Designing a minibinder against an ankyrin repeat protein

The target is an ankyrin repeat-containing protein from Flavobacteriaceae. Its binding site spans several helices and loops, mixing aromatic and aliphatic side chains with a number of lysines.

Target sequence: MSLFKIIRENKYDKFINEFSEKDLTLTDSQKYNLLMVSIFEGAKEISFFLIDKGIDLNYQDKKGQTVLHHLAIYYDKHILIKILGNDIDINISDNYGNQALWSAVFNDKGFGKRTEMVKLLIDYGADPNHINNVNKSPIEISQIAGYKEVYKIMSESIS

The starting binder has 65 residues: MKKREFFKKFNDELLPLINASDEELIETAAKLLKKIPDVEDFTEEDKEEAIRLIETMIKIKYEKQ

In silico complex, binder last:
């Protein structure tokens, strides 16, 4: 049984029994690594285990996206804090020029569900003015979209 | 499908269309919204969230060039 199938079944004990450190570089047919799949599946204990084993947090999938971009979509505060407690480059741009802060703001959707993520990324040095491939920054899209809470967080960090 | 699968698919299929034609954006958005009946535990709030992503894509695309 592949490690990816074990993650999809959320079988932590089986995963750690079959895992070896050479597997940290495995990717699936979509070029997701083990951590990305575990975050997608909500397999939290496997996610923590992989982070503790030193999986590459800067790995980029087919779209140039890191686990931080994925967390903007499947937000989990505890996984985010765990990742930020390691040596990660939060400034990696995906294929659209978006850093994770841009993706967190976009996925807030104006409901405030990413305000924690936005705050944490800014505290770790994310740039609310970084423009993407269509010349839009995280703070600009929050203003354009009317996402008032994340706009306030970012505007206060600049002033 | 699960709610998180839906929103991943939404992001993956809509975000590349920021430079595409309006027809492509609208057609893709309509196709994605038609999947909602197959999504487990999909609330009216979740539907509003999906619509917000589309609206935000449109606003970003047509904000003064």
């Amino acid at each position: 049984m592949s490690l990816f199938k074990i993650i999809r079944e959320n079988k932590y004990d089986k995963f750690i029994n079959e895992f070896s450190e050479k597997d940290l570089t495995l990717t699936d047919s979509q070029k997701y690594n083990l951590l990305m799949v575990s975050i997608f599946e909500g397999a939290k204990e496997i996610s923590f285990f992989l982070i503790d084993k030193g999986i590459d947090l800067n790995y980029q999938d087919k779209k140039g996206q890191t686990v931080l971009h994925h967390l903007a979509i499947y937000y989990d505060k505890h996984i985010l804090i765990k990742i930020l407690g390691n040596d990660i480059d939060i400034n990696i741009s995906d294929n659209y020029g978006n850093q994770a802060l841009w993706s967190a703001v976009f996925n807030d959707k104006g409901f405030g569900k990413r305000t924690e993520m936005v705050k944490l990324l800014i505290d770790y040095g994310a740039d609310p003015n970084h423009i993407n491939n269509v010349n839009k920054s995280p703070i600009e899209i929050s203003q354009i979209a009317g996402y008032k809470e994340v706009y306030k967080i970012m505007s206060e960090s600049i002033s | 499908m699960k709610k998180r699968e839906f929103f991943k698919k939404f992001n993956d299929e809509l975000l590349p269309l920021i430079n595409a034609s309006d027809e492509e954006l609208i057609e893709t958005a309509a196709k994605l919204l038609k999947k909602i009946p197959d999504v487990e535990d999909f609330t009216e709030e979740d539907k509003e969230e999906a619509i917000r992503l589309i609206e935000t894509m449109i606003k970003i695309k047509y904000e003064k060039q």

The binder's first helix runs past target residues F40, Y74 and Y96. Its third helix lies across the target's W102, F106, I141 and Y147, and reaches K109 and K113. All structures and binding outcomes here are predictions from modeling, not measurements. Each variant is built on the reference, the best design up to that point, and compared with it. Substitutions always refer to the binder.

The first variant combines E49R and K59L in the third helix. E49 forms salt bridges with target K109 and K113 and rests against F111, while K59 touches target I144. Were the binder to take on both, the predicted result would be a large loss of binding. The variant has no reliable modeled pose. Arginine beside the target's lysines could be repelled, but either substitution might be responsible.

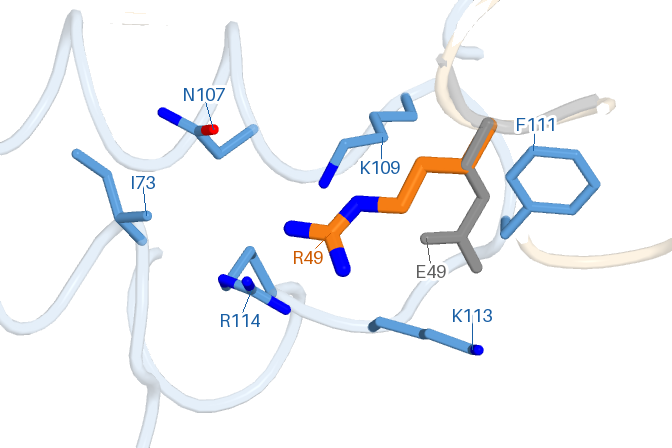
E49R laid onto the starting pose near target K109, F111 and K113, with the old side chain gray, the new one orange and target residues blue. The close-ups each come from a single predicted structure, whose polar contacts are dashed; the text follows the consensus of the predictions, so the two can differ.

E63S shortens a residue near the end of the third helix, where the glutamate lies against target I144. Our model estimates that it boosts binding, and it enters the reference. The serine still touches I144 and adds a hydrogen bond to target K136, which suggests that a small polar group suits this edge of the site.

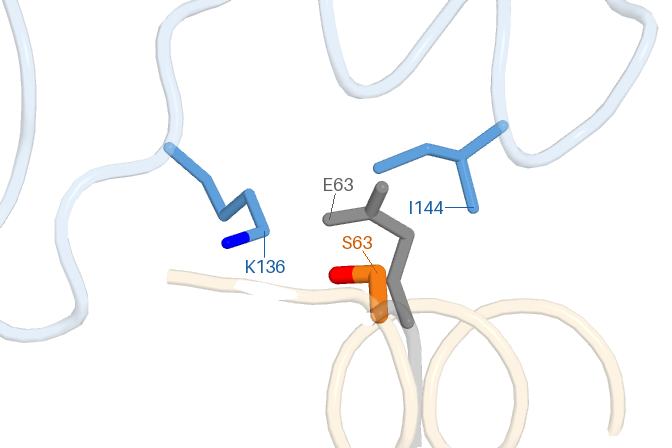
E63S with target K136 and I144.

Next come I18L and K61N. I18, in the first helix, touches target V134, while K61 has no lasting contact with the target. Once both are included, binding is expected to increase, and both are carried forward. L18 keeps the V134 contact, N61 stays clear of the target, and the binder's L15 shifts from target F106 to Y96. Leucine may fit better or favor the helix, though its share cannot be separated from that of K61N.

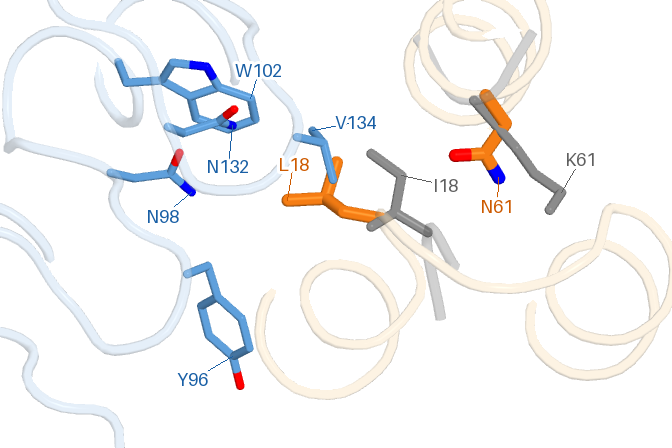
I18L and K61N, with target Y96, W102 and V134.

E48K reverses the charge of a third-helix residue that only grazes target F111. The variant's predicted grip is about as tight as before, so the reference stands. The lysine also just grazes F111, and although the binder's E45 loses its salt bridge to target K113, charge at position 48 appears to matter little.

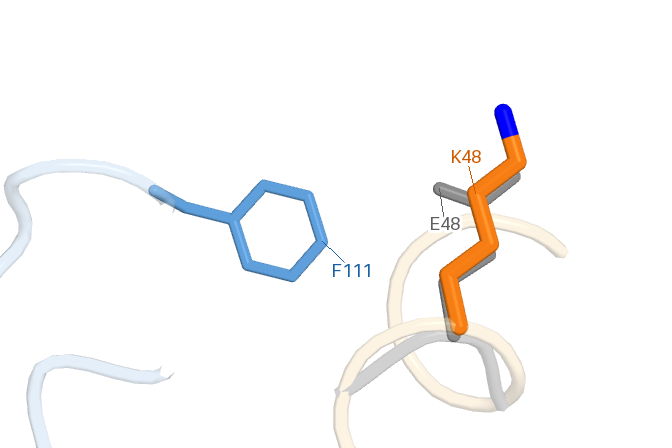
E48K beside target F111.

I60R replaces a third-helix isoleucine that nestles against target W102 and I141. With this substitution, the modeled complex seems far more loosely bound. R60 makes a backbone hydrogen bond with target K136 but gives up both hydrophobic contacts. A long, charged side chain is probably a poor match for this nonpolar patch.

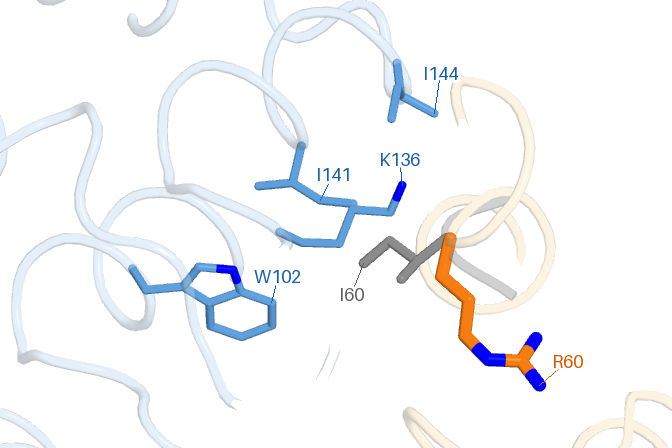
I60R among target W102, K136, I141 and I144.

E49D and S63N are tried together. E49 bridges to target K109 and K113 and touches F111, and S63 sits against target I144. Compared with the reference, this binder shows a loss of predicted affinity. D49 keeps the K113 salt bridge but loses the one to K109, along with the F111 contact. N63 retains I144 and makes a backbone hydrogen bond with K136. Aspartate's shorter reach is a plausible cause, though S63N may contribute.

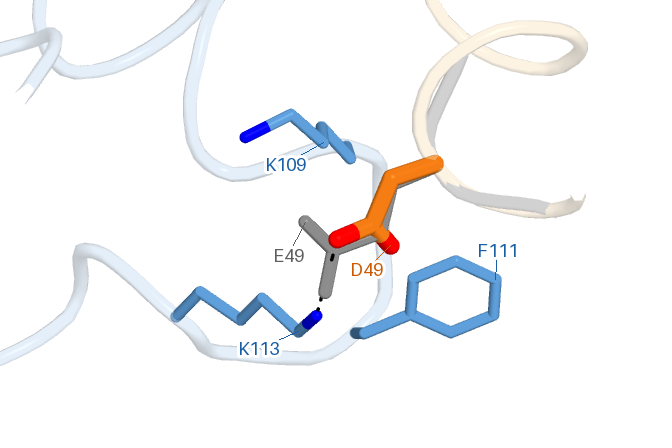
E49D with target K109, F111 and K113.

The next variant carries L18A, A20Q, K47T and M57Q. L18 touches target V134 and M57 touches target F106, while A20 and K47 make no persistent target contact. Adopting all four would bring a large predicted loss of binding. A18 still reaches V134, but Q57 only brushes F106, and Q20 and T47 remain off the interface. Less hydrophobic surface at 18 and 57 could explain the drop, but no single substitution can be blamed.

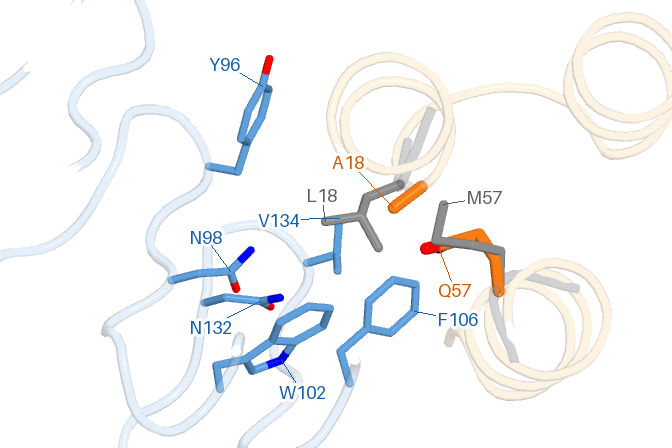
L18A and M57Q, with target W102, F106 and V134.

E49K and K59E swap the charges of two residues, the glutamate paired with target K109 and K113 and the lysine resting on target I144. Our model estimates that the swap greatly diminishes binding. No dependable pose emerges. The binder's net charge is unchanged, so the placement of charge may be what matters, although 49 and 59 have again changed together.

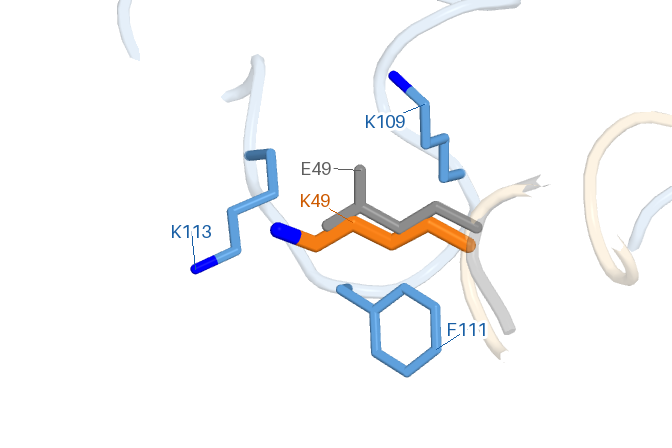
E49K near target K109, F111 and K113.

K8R, F10I and E13D, all in the first helix, are combined with E48K. K8 hydrogen-bonds to target Y32 and touches I73 and Y74, F10 and E13 have no regular target partner, and E48 grazes F111. Once these are in place, binding is expected to rise, and all four join the reference. R8 lies against target F40 and Y74, K48 settles onto F111, and I10 and D13 stay out of contact. Arginine's flat guanidinium group often suits aromatic neighbors. Since E48K alone made little difference, the first-helix changes probably matter, but none is isolated.

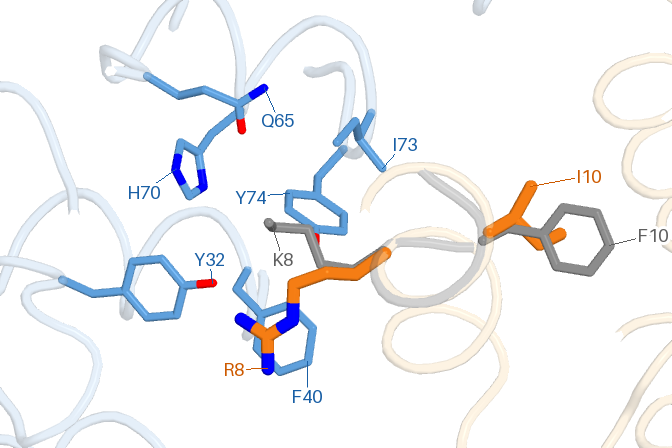
K8R and F10I, with target Y32, F40, I73 and Y74.

R4Q is paired with E49K. R4, early in the first helix, leans on target F40, and E49 still has its salt bridges to K109 and K113. This variant's predicted grip is looser than before. Q4 touches F40 and Y74, while K49 keeps its neighbors but loses the salt bridges and brings a positive charge close to K113. That repulsion is a likely factor. A pose survives this time, hinting that the changes at 59 contributed to the earlier, larger losses.

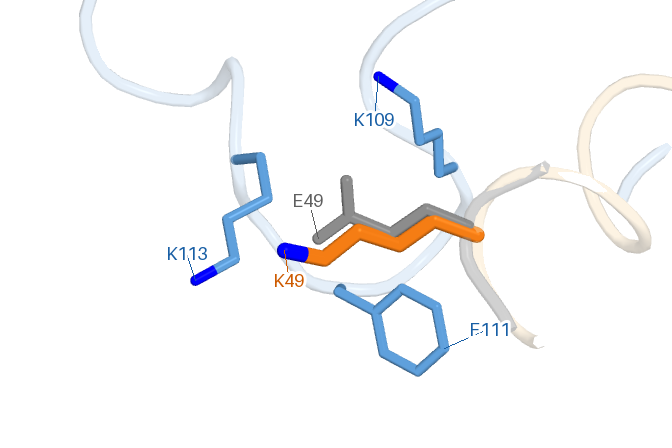
E49K alongside target K109, F111 and K113.

R4Q returns with N11S, P16M and R52W. R4 touches target F40, N11 touches I73 and hydrogen-bonds to N107, and P16 rests on Y96. In the third helix, R52 hydrogen-bonds to the backbone of target K109 and lies against K109, F111 and Y147. With all four, the modeled complex seems much more loosely bound. Q4 adds Y74, but S11 loses the N107 bond, M16 hardly reaches Y96, and W52 loses both its hydrogen bond and F111. Several losses may be adding up.

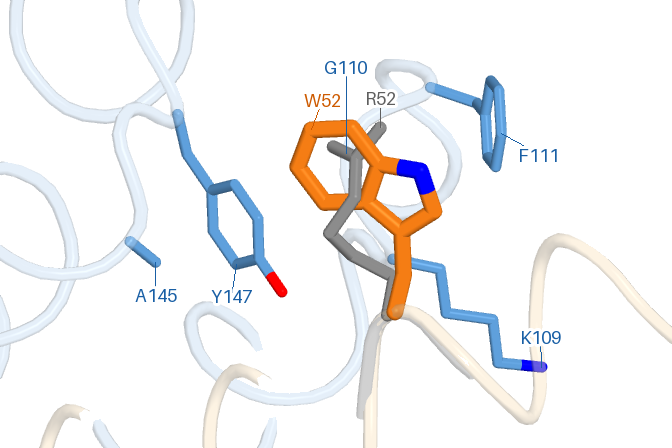
R52W with target K109, G110, F111 and Y147.

R52W is then tested alone, replacing the arginine that binds the K109 backbone and touches F111 and Y147. Relative to the reference, predicted affinity falls. Tryptophan contacts target K109, G110 and Y147, but without the backbone bond or F111, and the binder's T56 no longer sits snugly against Y147. A rigid ring apparently cannot reproduce arginine's reach and hydrogen bonding. The drop is smaller than in the previous variant, so the other substitutions there probably cost something too.

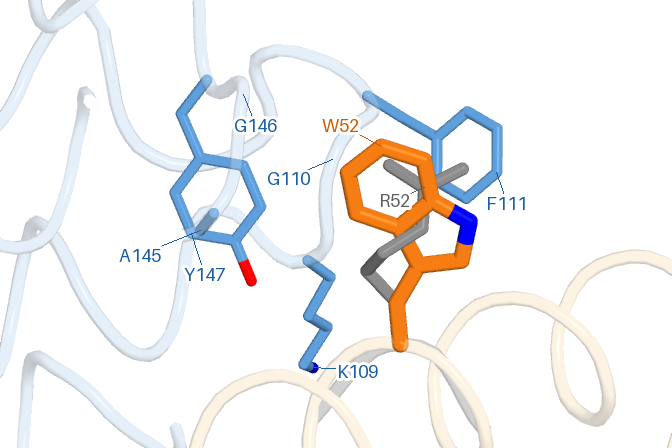
R52W among target K109, G110, F111, A145 and Y147.

Another variant brings together P16V, R52L, M57L and I60E. P16 rests on target Y96, R52 holds the K109 loop, M57 touches F106, and I60 meets W102 and I141. Were the binder to accept this set, predicted binding would fall sharply. V16 and L57 only skim their partners, L52 retains just F111, and E60 trades W102 for K136. The missing bond at 52 and the charge at 60 echo earlier losses, though their shares are unknown.

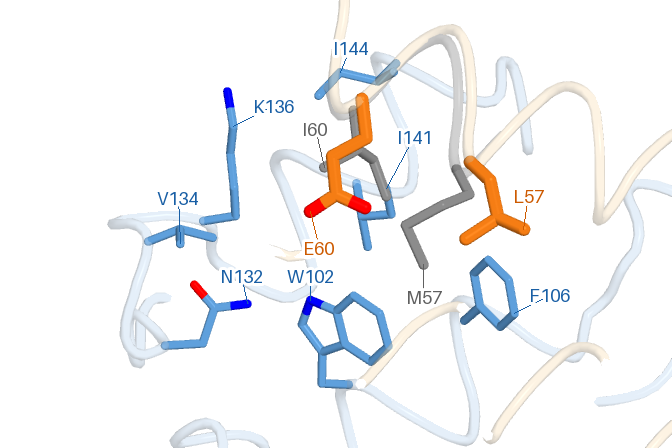
I60E and M57L, with target W102, F106, K136 and I141.

T56Y enlarges a residue in the middle of the third helix, where threonine fits against target F106, A145 and Y147 and hydrogen-bonds to Y147. Our model estimates that this weakens binding greatly. Tyrosine keeps those neighbors and adds I141, but its hydrogen bond goes to the I141 backbone instead of Y147. The ring may be too bulky for the space, so touching more of the target need not mean fitting it better.

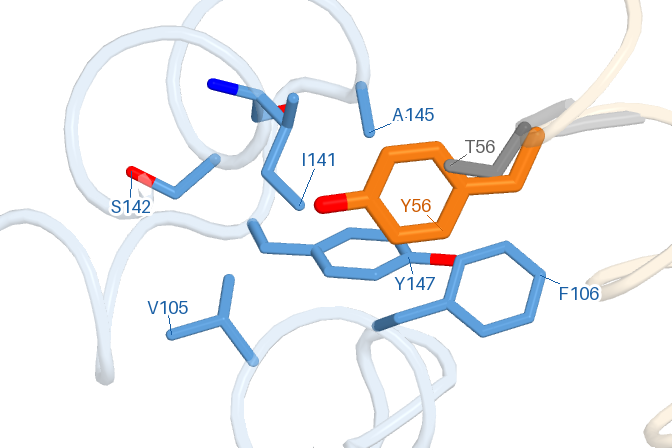
T56Y among target F106, I141, A145 and Y147.

A29S falls in the second helix, where the alanine has no sustained contact with the target. With serine there, binding is expected to stay about level, and the reference is unchanged. S29 also stays off the interface, which probably explains the tolerance.

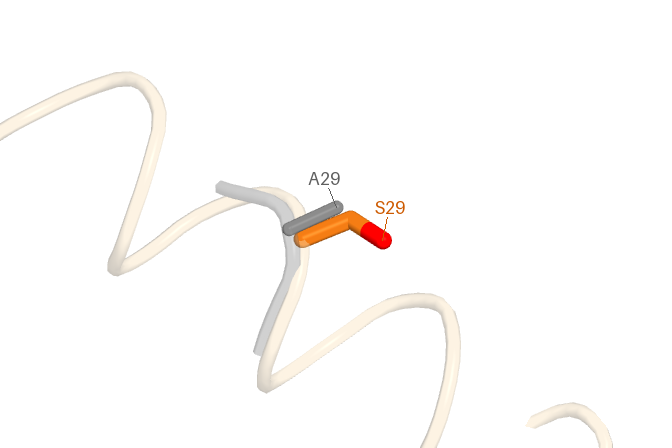
A29S, with no target residue close enough to draw.

K31R in the second helix is combined with Y62K in the third. Neither original residue stays in contact with the target. The variant's predicted grip is tighter than before, and it becomes the reference. The new side chains do not engage the target either. Elsewhere, the binder's R4 gains hydrogen bonds involving the backbone with target I39, F40 and Y74, but these also appeared with T56Y, so the contacts do not explain the gain.

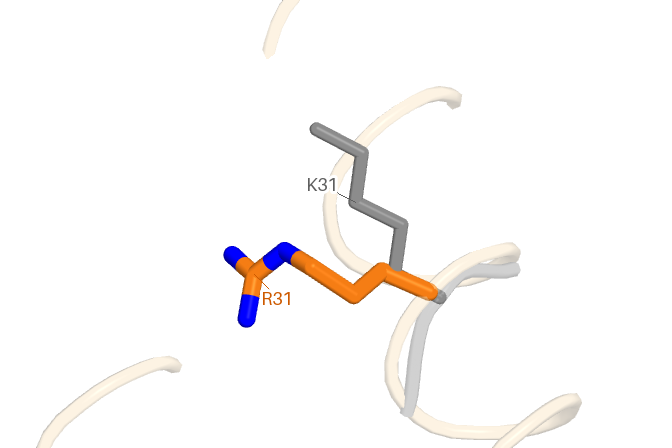
K31R, with no target residue near enough to show.

R52Y puts tyrosine in place of the arginine that bonds to the target's K109 backbone and lies against F111 and Y147. With it, the modeled complex seems far more loosely bound. Y52 touches K109, G110 and F111 but loses Y147 and the hydrogen bond. Tryptophan and leucine lost that bond too, suggesting that it matters, although it does not explain why tyrosine fares worse than tryptophan.

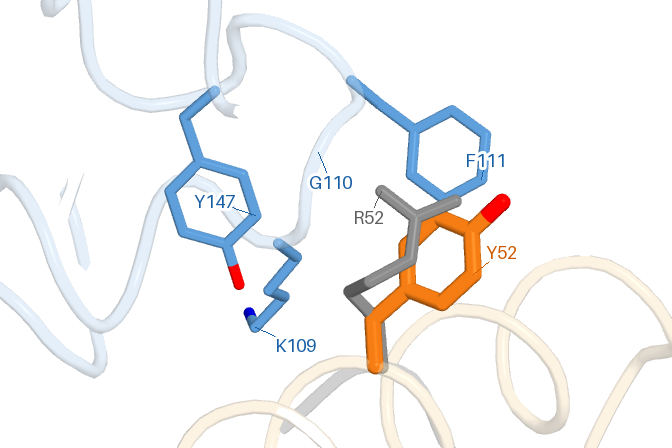
R52Y with target K109, G110, F111 and Y147.

I60M changes the isoleucine that now contacts target W102, F106 and I141. Against the reference, this binder shows lower predicted affinity. Methionine touches the same residues, so the contacts alone give no reason. Isoleucine's compact, branched shape may fill the patch better than a flexible chain.

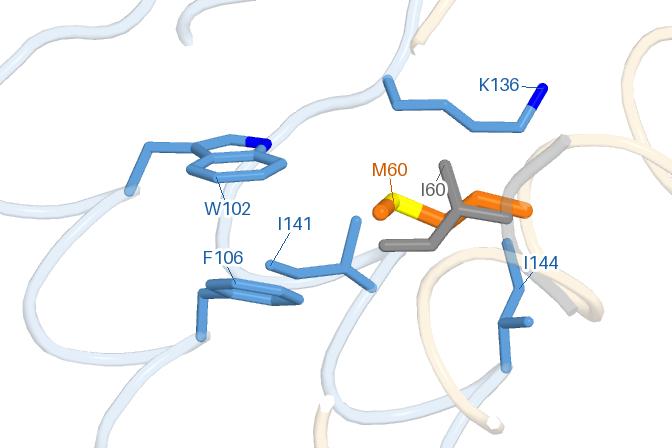
I60M among target W102, F106 and I141.

The best design overall is the reference established by K31R and Y62K, which also carries K8R, F10I, E13D, I18L, E48K, K61N and E63S. It has a confidently modeled interface and is predicted to bind far better than the starting design.

Final sequence: MKKREFFRKINDDLLPLLNASDEELIETAARLLKKIPDVEDFTEEDKKEAIRLIETMIKINKSKQ

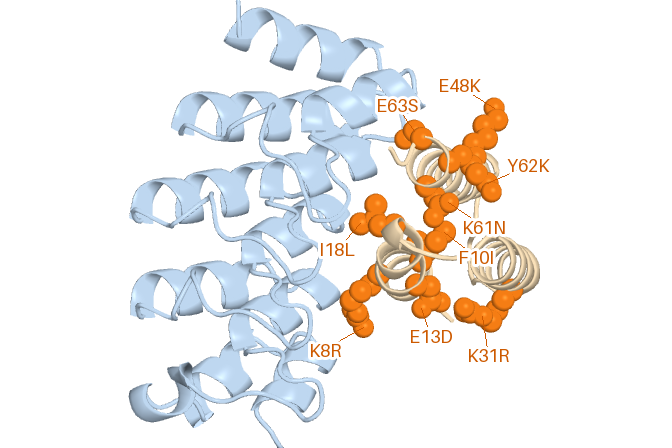
The final complex, with the target pale blue, the binder pale orange and side chains that differ from the start as orange spheres.

For this target, the predictions favor a closely fitted third helix. The clearest preferences are arginine at binder position 52 to bond with the target's K109 backbone, a small threonine at 56 beside Y147, and isoleucine at 60 against W102, F106 and I141. Serine is favored over glutamate at 63, near target K136 and I144. Glutamate at 49, facing target K109 and K113, and methionine at 57, on F106, also look worth keeping, though neither was changed alone.

Along the first helix the evidence comes from combined substitutions. It leans toward arginines at 4 and 8 near target F40 and Y74, asparagine at 11 for N107, proline at 16 on Y96, and leucine at 18 by V134. Positions 29 and 48 appear tolerant. The predictions argue against aromatic rings at 52 or 56, charged or flexible replacements at 60, and, more tentatively, a positive or shortened side chain at 49.